# Mutating a minibinder against aphid tryptophan 2,3-dioxygenase

Target, from Acyrthosiphon pisum tryptophan 2,3-dioxygenase: MSCINGKDRVNDQQNNRRCKQNVIAANGYADYLQLDKLLDSQTMLSKQNGRVSYDEHLFIVTHQAYELWFKQILFEMDIVCKLLSANLWNNEHEMFNILKRLGRISSIIKVSLYKYR

Starting binder, 92 residues: DILLKLLEALLRLRKRLKRQQRRYKDEDDKEDDDDDDDDDDDDKKKKKRKKKKKESRFIKILLKEIEYIIDILEELIEDEEDEEDEEEKAVR

This is the structural model for those sequences.
Amino acid sequence: MSCINGKDRVNDQQNNRRCKQNVIAANGYADYLQLDKLLDSQTMLSKQNGRVSYDEHLFIVTHQAYELWFKQILFEMDIVCKLLSANLWNNEHEMFNILKRLGRISSIIKVSLYKYR
Amino acid sequence: DILLKLLEALLRLRKRLKRQQRRYKDEDDKEDDDDDDDDDDDDKKKKKRKKKKKESRFIKILLKEIEYIIDILEELIEDEEDEEDEEEKAVR
Repeated sequence: MSCINGKDRVNDQQNNRRCKQNVIAANGYADYLQLDKLLDSQTMLSKQNGRVSYDEHLFIVTHQAYELWFKQILFEMDIVCKLLSANLWNNEHEMFNILKRLGRISSIIKVSLYKYR
Repeated sequence: DILLKLLEALLRLRKRLKRQQRRYKDEDDKEDDDDDDDDDDDDKKKKKRKKKKKESRFIKILLKEIEYIIDILEELIEDEEDEEDEEEKAVR
């Protein structure tokens, strides 16, 4: 229950962002992204065992982010493979499209998975 | 596990593209020139040659990008293995 004052100030920054998003598109943005499901999906085993480890929460969030980025990488790779199989190489826009998606895959790997951060 | 799946998919794609690149090289050797013998003004043949050259350059660019991604993945997989070894040590 240490969040009472943190809710007022640290949560003000997060509440301000959520309030801004709620004011702009209260049900559209959050419903489109299904944020309630996403943000409620962190179930800590240490809490169920009666001994809470806050580092477990970071582990869960970090790996959930990895899994979302993996899904995006596989989605982009599937598009690249489909475009190459259709032999759409004589269309310069599709060639650029393929190269752009490969660049996205590389960028996602570097930012999300390579632990630069 | 997921990094390995992505790496395997990229390795298969690289292999397929290298086979296709070899086919273009073999066709170049056969068409290599004999410009003297085959002074062909046929627009169809000229368009076919331009298309093959464009596809060959595109495959070369694709292979470079795929190799770059493969190198990144192999480095990440090595780092993940080292991290597991240190955790086993710390769990003594």

The target site is mostly helical, with nonpolar residues such as Phe70, Met77, Leu102 and Leu113, a loop bearing Trp89, and several charged side chains. The binder has two helices. All structures and outcomes here are computed rather than measured, so read every binding effect as a prediction.

## Round 1: K5T, V91F

Q: Is binding gained or reduced with K5T and V91F?

A: Gained, by prediction, making this the current lead. The starting binder cannot be placed reliably on the target, and neither Thr5 nor Phe91 of the new binder holds a consistent contact, so the gain is unexplained.

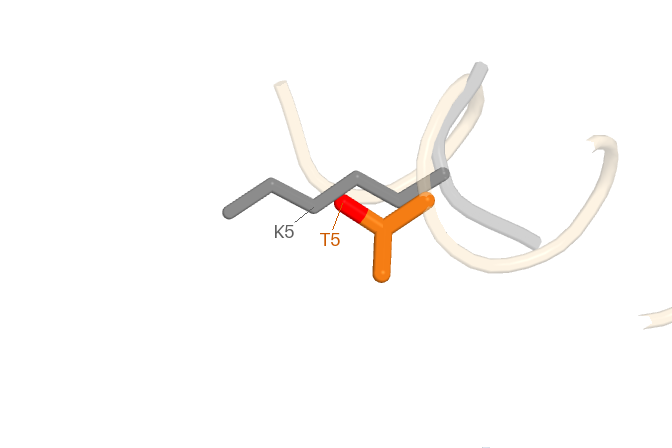
K5T, old side chain gray and new orange, with no target residue near enough to appear in blue. Each close-up shows one of several predicted models, with close polar atoms joined by dashes; the text counts only contacts that most of the models share.

## Round 2: I2L, L3W, E65L

Q: How would you characterise the effect of I2L, L3W and E65L?

A: Neutral: predicted binding is essentially unaltered, and the lead stays. Binder positions 2 and 3 still meet target Phe70, and position 65 target Leu102. The larger Trp3 also reaches the target's Ile73 and Leu113, without net benefit.

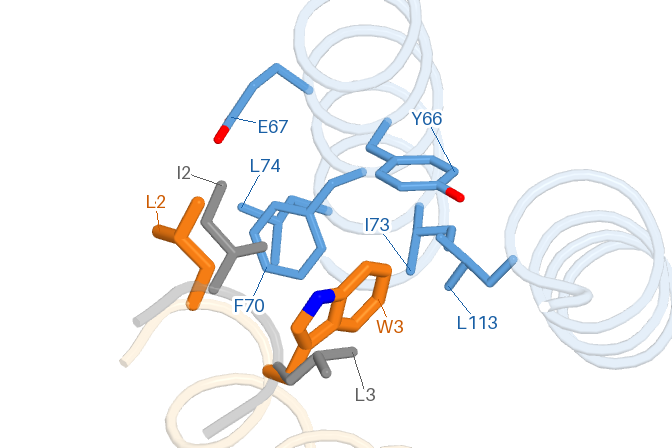
L3W and I2L beside target Phe70, Ile73 and Leu113.

## Round 3: D1S, E83D

Q: Are D1S and E83D harmful or helpful to the complex?

A: Helpful in the model, and both are kept. One removes an acid and the other shortens one, but neither position steadily touches the target before or after, so contacts offer no reason.

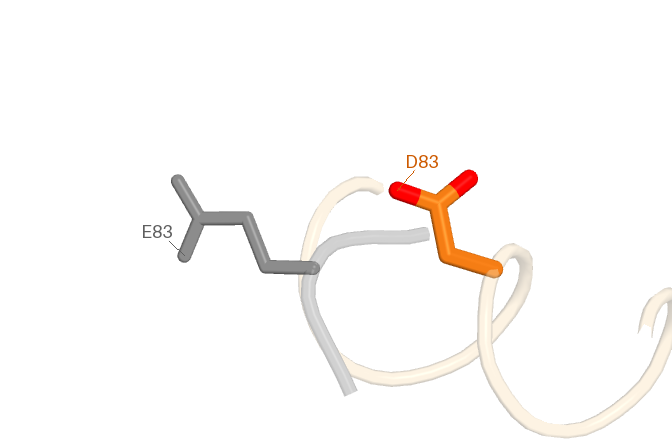
E83D, with the old binder overlaid on the new pose and no target residue close enough to draw.

## Round 4: I2V, Y24L, Y68E

Q: Do I2V, Y24L and Y68E favour binding or disfavour it?

A: They are predicted to favour it, and join the lead. Binder Val2 keeps target Phe70 and adds Leu74, perhaps fitting that nonpolar patch better. Yet position 24 stops grazing target Trp89, and position 68 gives up target Ser106 and a hydrogen bond to Lys110, so the explanation is incomplete.

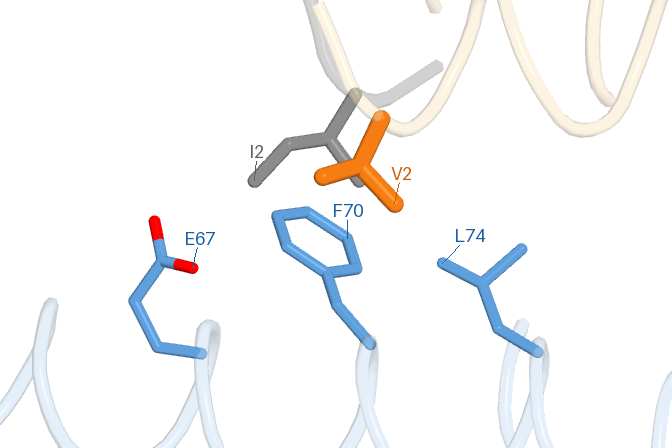
I2V beside target Glu67, Phe70 and Leu74.

## Round 5: E65H, I72L

Q: Is binding gained or reduced with E65H and I72L?

A: Gained, the model says, and both carry forward. Binder Leu72 keeps target Lys110 and trades Tyr114 for Ser106 and Ile109, while His65 only brushes the target. Binder Glu68 forms a salt bridge with target Lys110, and binder Ile69 and Leu73 gain nonpolar contacts, suggesting a better seated second helix.

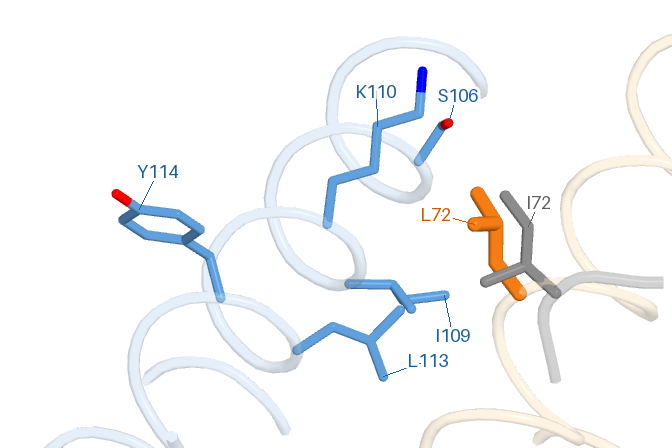
I72L among target Ser106, Ile109, Lys110 and Tyr114.

## Round 6: I59Y, H65M

Q: What effect do I59Y and H65M have on binding?

A: A neutral one, as computed, so neither is kept. Binder Met65 rests more fully on target Leu102, while position 59 loosens against target Trp89. The two may cancel.

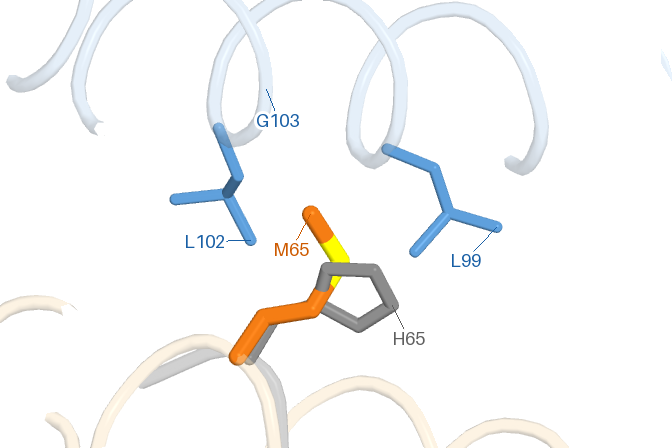
H65M near target Leu99 and Leu102.

## Round 7: L10Y, F58I

Q: Are L10Y and F58I harmful or helpful?

A: Very harmful, by prediction, and the lead stands. Binder Tyr10 retains target Met77 and adds Ile105. Binder Phe58 lies against target Trp89 and Met95, whereas isoleucine reaches only Met95. Lost aromatic packing is a plausible cause, though Tyr10 may contribute.

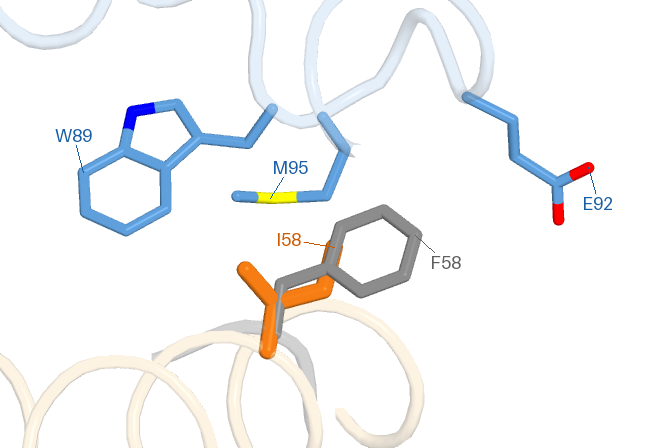
F58I beside target Trp89, Glu92 and Met95.

## Round 8: I61Q, L76Y

Q: Do I61Q and L76Y favour binding or disfavour it?

A: Neither, it seems from the model, and the lead is unchanged. Binder position 61 still meets target Leu99. Binder Leu76 sits among target Phe70, Ile109, Ser112 and Leu113; tyrosine keeps only Leu113. The contacts do not explain why this is tolerated.

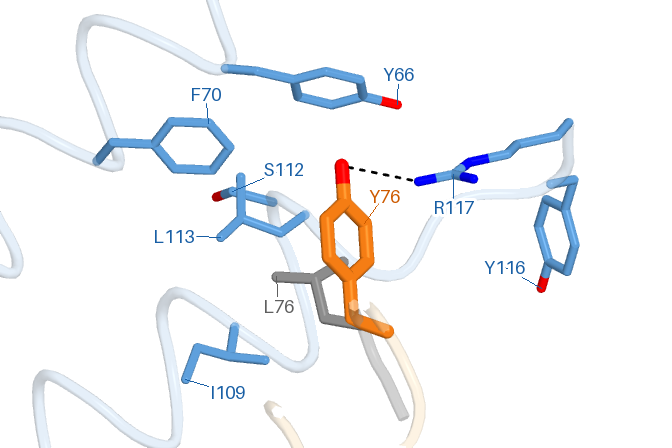
L76Y with target Phe70, Ile109, Ser112 and Leu113.

## Round 9: V2L, K51Q, F58A, L76M

Q: Is binding gained or reduced with V2L, K51Q, F58A and L76M?

A: Greatly reduced, in prediction, so all are dropped. Each surrenders something on the target: Leu2 loses Leu74, Gln51 loosens from Asn90, Ala58 loses Trp89, and Met76 leaves Phe70, Ile109 and Ser112 while gaining Tyr114. No single mutation can take the blame.

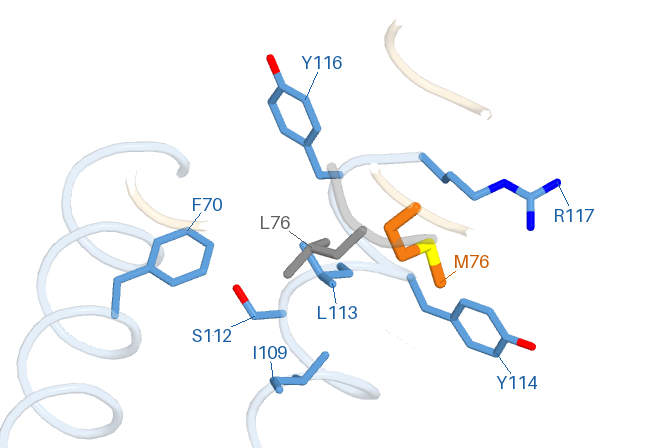
L76M with target Phe70, Leu113 and Tyr114.

## Round 10: H65V, L73Y

Q: How would you characterise H65V with L73Y?

A: Strongly unfavourable: predicted binding suffers, and the lead stays. Binder Val65 settles on target Leu102, but Tyr73 only skims target Ile109, where leucine packs. The salt bridge to target Lys110 also disappears. Perhaps the larger ring fits poorly here.

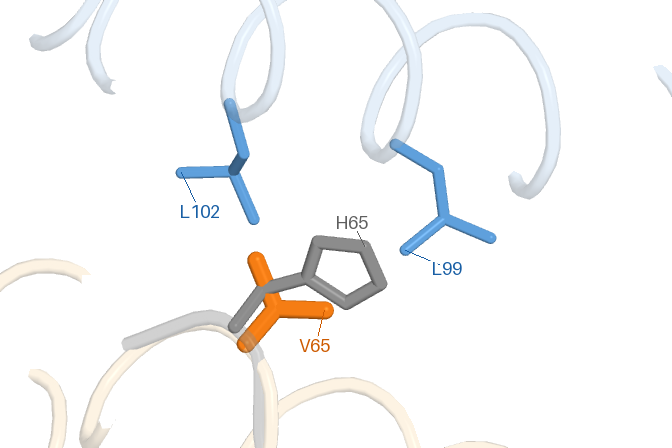
H65V beside target Leu99 and Leu102.

## Round 11: L10E, A90G

Q: Are L10E and A90G harmful or helpful?

A: Neither; they model as roughly neutral and are left behind. Binder Glu10 touches target Met77 as leucine does, possibly through its nonpolar stem. Binder position 90 has no lasting contact either way.

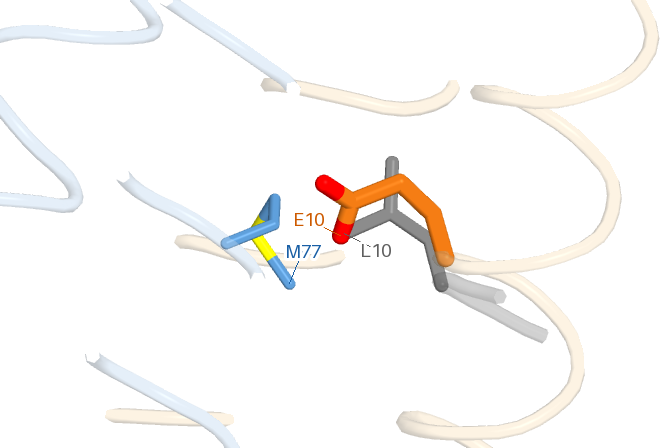
L10E next to target Met77.

## Round 12: F58A, L76M

Q: Do F58A and L76M favour binding or disfavour it?

A: They disfavour predicted binding, less severely than round 9's set, and are dropped. Binder Ala58 again misses target Trp89, and Met76 loses target Ile109. Thinner nonpolar packing at either position could be responsible.

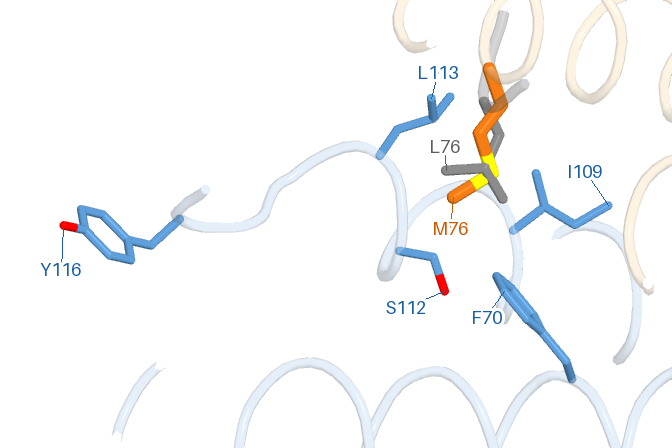
L76M among target Phe70, Ile109, Ser112 and Leu113.

## Round 13: L6V, K54R, E68P, E87A

Q: Is binding gained or reduced with L6V, K54R, E68P and E87A?

A: Gained, as modelled, and this becomes the current lead. Though smaller, binder Val6 keeps target Ile73, Leu74 and Met77, and Ala87 keeps target Phe59. Binder positions 54 and 68 lose their salt bridges, but Arg57 takes over the one to target Glu92, and Thr5 and Ile66 gain packing. Proline often bends helices, so the binder may have resettled; the credit belongs to the set.

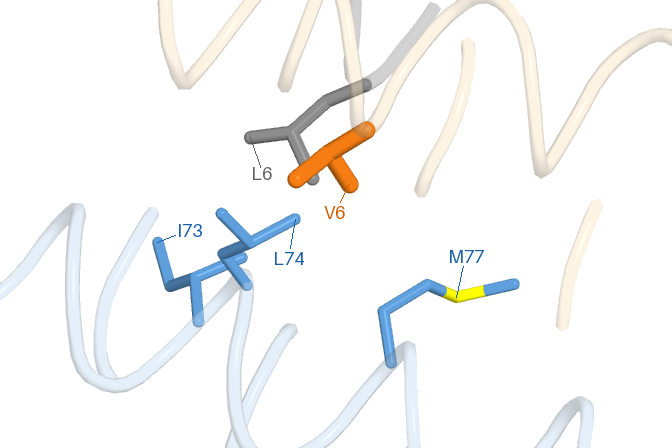
L6V against target Ile73, Leu74 and Met77.

## Round 14: R16E, E75K, L76M

Q: What effect do R16E, E75K and L76M have?

A: A very unfavourable one: computed binding falls sharply, and none is kept. Binder Glu16 rests on target Leu84, but position 75 loses target Leu113 and Met76 loses target Ile109. The bridge to target Glu92 also breaks. The charge reversals and altered packing cannot be separated.

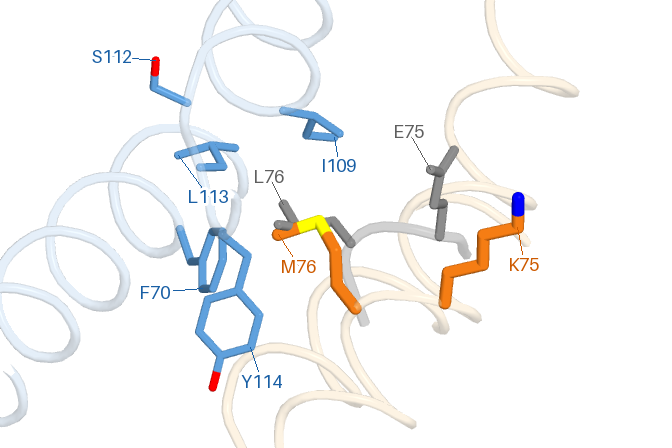
L76M and E75K near target Phe70, Ile109 and Leu113.

## Round 15: V2L, R16Q

Q: Are V2L and R16Q harmful or helpful?

A: Roughly neutral, by prediction, so the lead holds. Binder Leu2 adds target Lys71 and a backbone hydrogen bond to Glu67. Binder position 16 stops grazing target Leu84 and Ser85, and the bridge to target Glu92 goes, perhaps offsetting those additions.

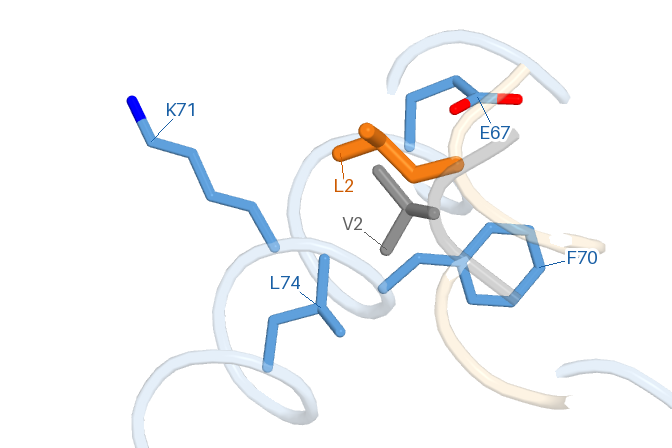
V2L with target Glu67, Phe70, Lys71 and Leu74.

## Round 16: A9E, E55G

Q: Do A9E and E55G favour binding or disfavour it?

A: Neither, the model suggests, and they are not adopted. Binder Glu9 keeps target Met77 but approaches the similarly charged Asp78, while Gly55 retains only slight contact with target Trp89. Both apparent drawbacks seem tolerable.

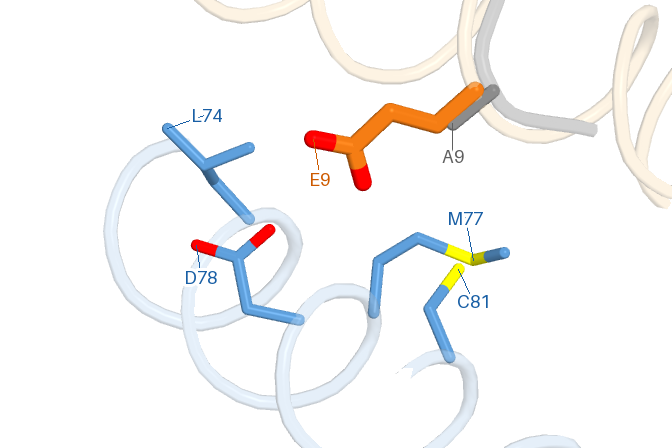
A9E beside target Met77 and Asp78.

## Round 17: R16Q, L76M

Q: Is binding gained or reduced with R16Q and L76M?

A: Predicted binding is much reduced, and the lead remains. R16Q and the loss of the bridge to target Glu92 also occur in neutral round 15, so suspicion falls on binder Met76. It keeps all of leucine's partners, so its contacts give no explanation; methionine's greater flexibility might matter.

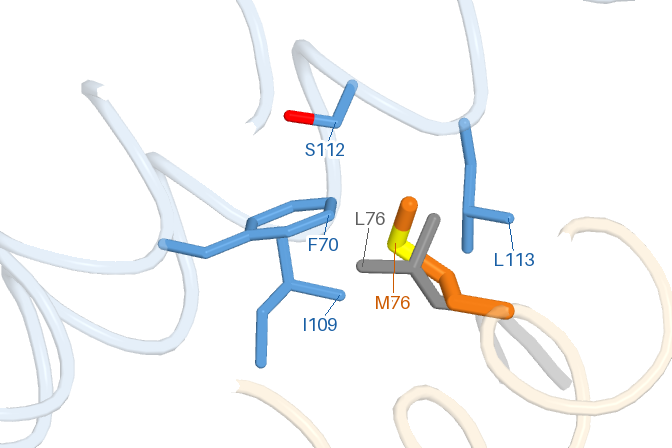
L76M facing target Phe70, Ile109, Ser112 and Leu113.

## Round 18: L3I, V6M, L76S

Q: How would you characterise L3I, V6M and L76S together?

A: Unfavourable: modelled binding suffers badly, and all are discarded. Binder Ile3 adds target Leu113, but Met6 loses target Met77, and Ser76 merely brushes target Leu113. Small, polar serine probably leaves that nonpolar patch poorly covered, though its effect is not isolated.

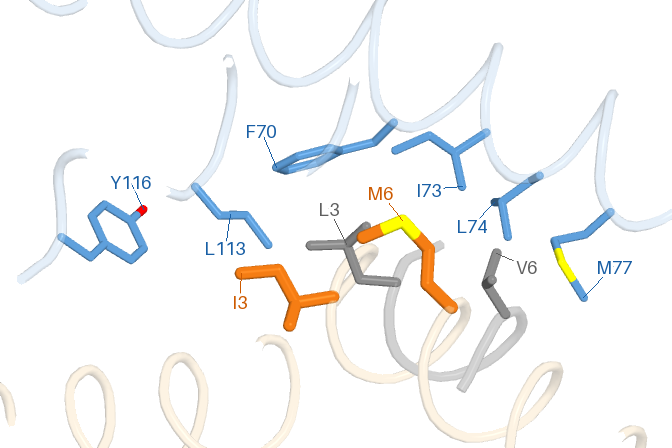
V6M and L3I near target Phe70, Ile73, Leu74, Met77 and Leu113.

## What the target wants

The best design comes from round 13, with predicted binding far better than the start's: SVLLTVLEALLRLRKRLKRQQRRLKDEDDKEDDDDDDDDDDDDKKKKKRKKKKRESRFIKILLKHIEPIIDLLEELIEDEEDDEDEAEKAFR

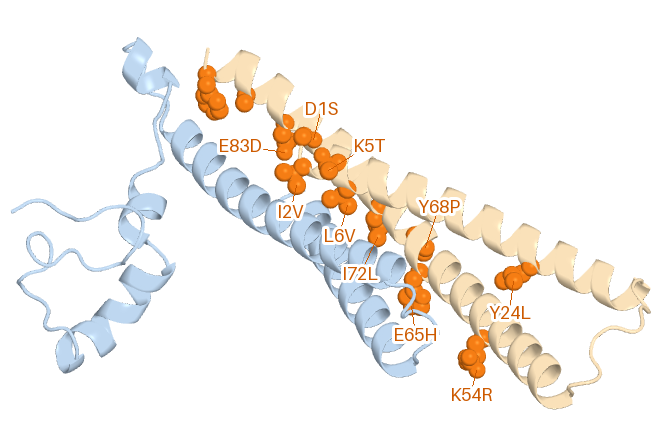
The final complex, target pale blue and binder pale orange, with side chains changed from the start as orange spheres.

The predictions favour nonpolar packing from both binder helices. On the first, compact Val2 and Val6 suffice for the target patch spanning Phe70 to Met77. On the second, they favour aromatic Phe58 against target Trp89 and Met95, aliphatic Ile66 and Ile69 on target Leu102, and leucines at 72, 73 and 76 around target Ile109 and Leu113, with Leu76 also reaching Phe70.

In the final model, binder Arg57 pairs with target Glu92, binder Glu80 and Asp83 engage target His63 and Lys115, and binder Phe91 covers target Phe59, although no round isolates their worth.

The predictions argue against isoleucine or alanine at binder position 58, tyrosine at 73, and methionine or serine at 76, where tyrosine appears tolerated. Each comes with other mutations, so these are inferences. Added contacts alone do not promise better predicted binding.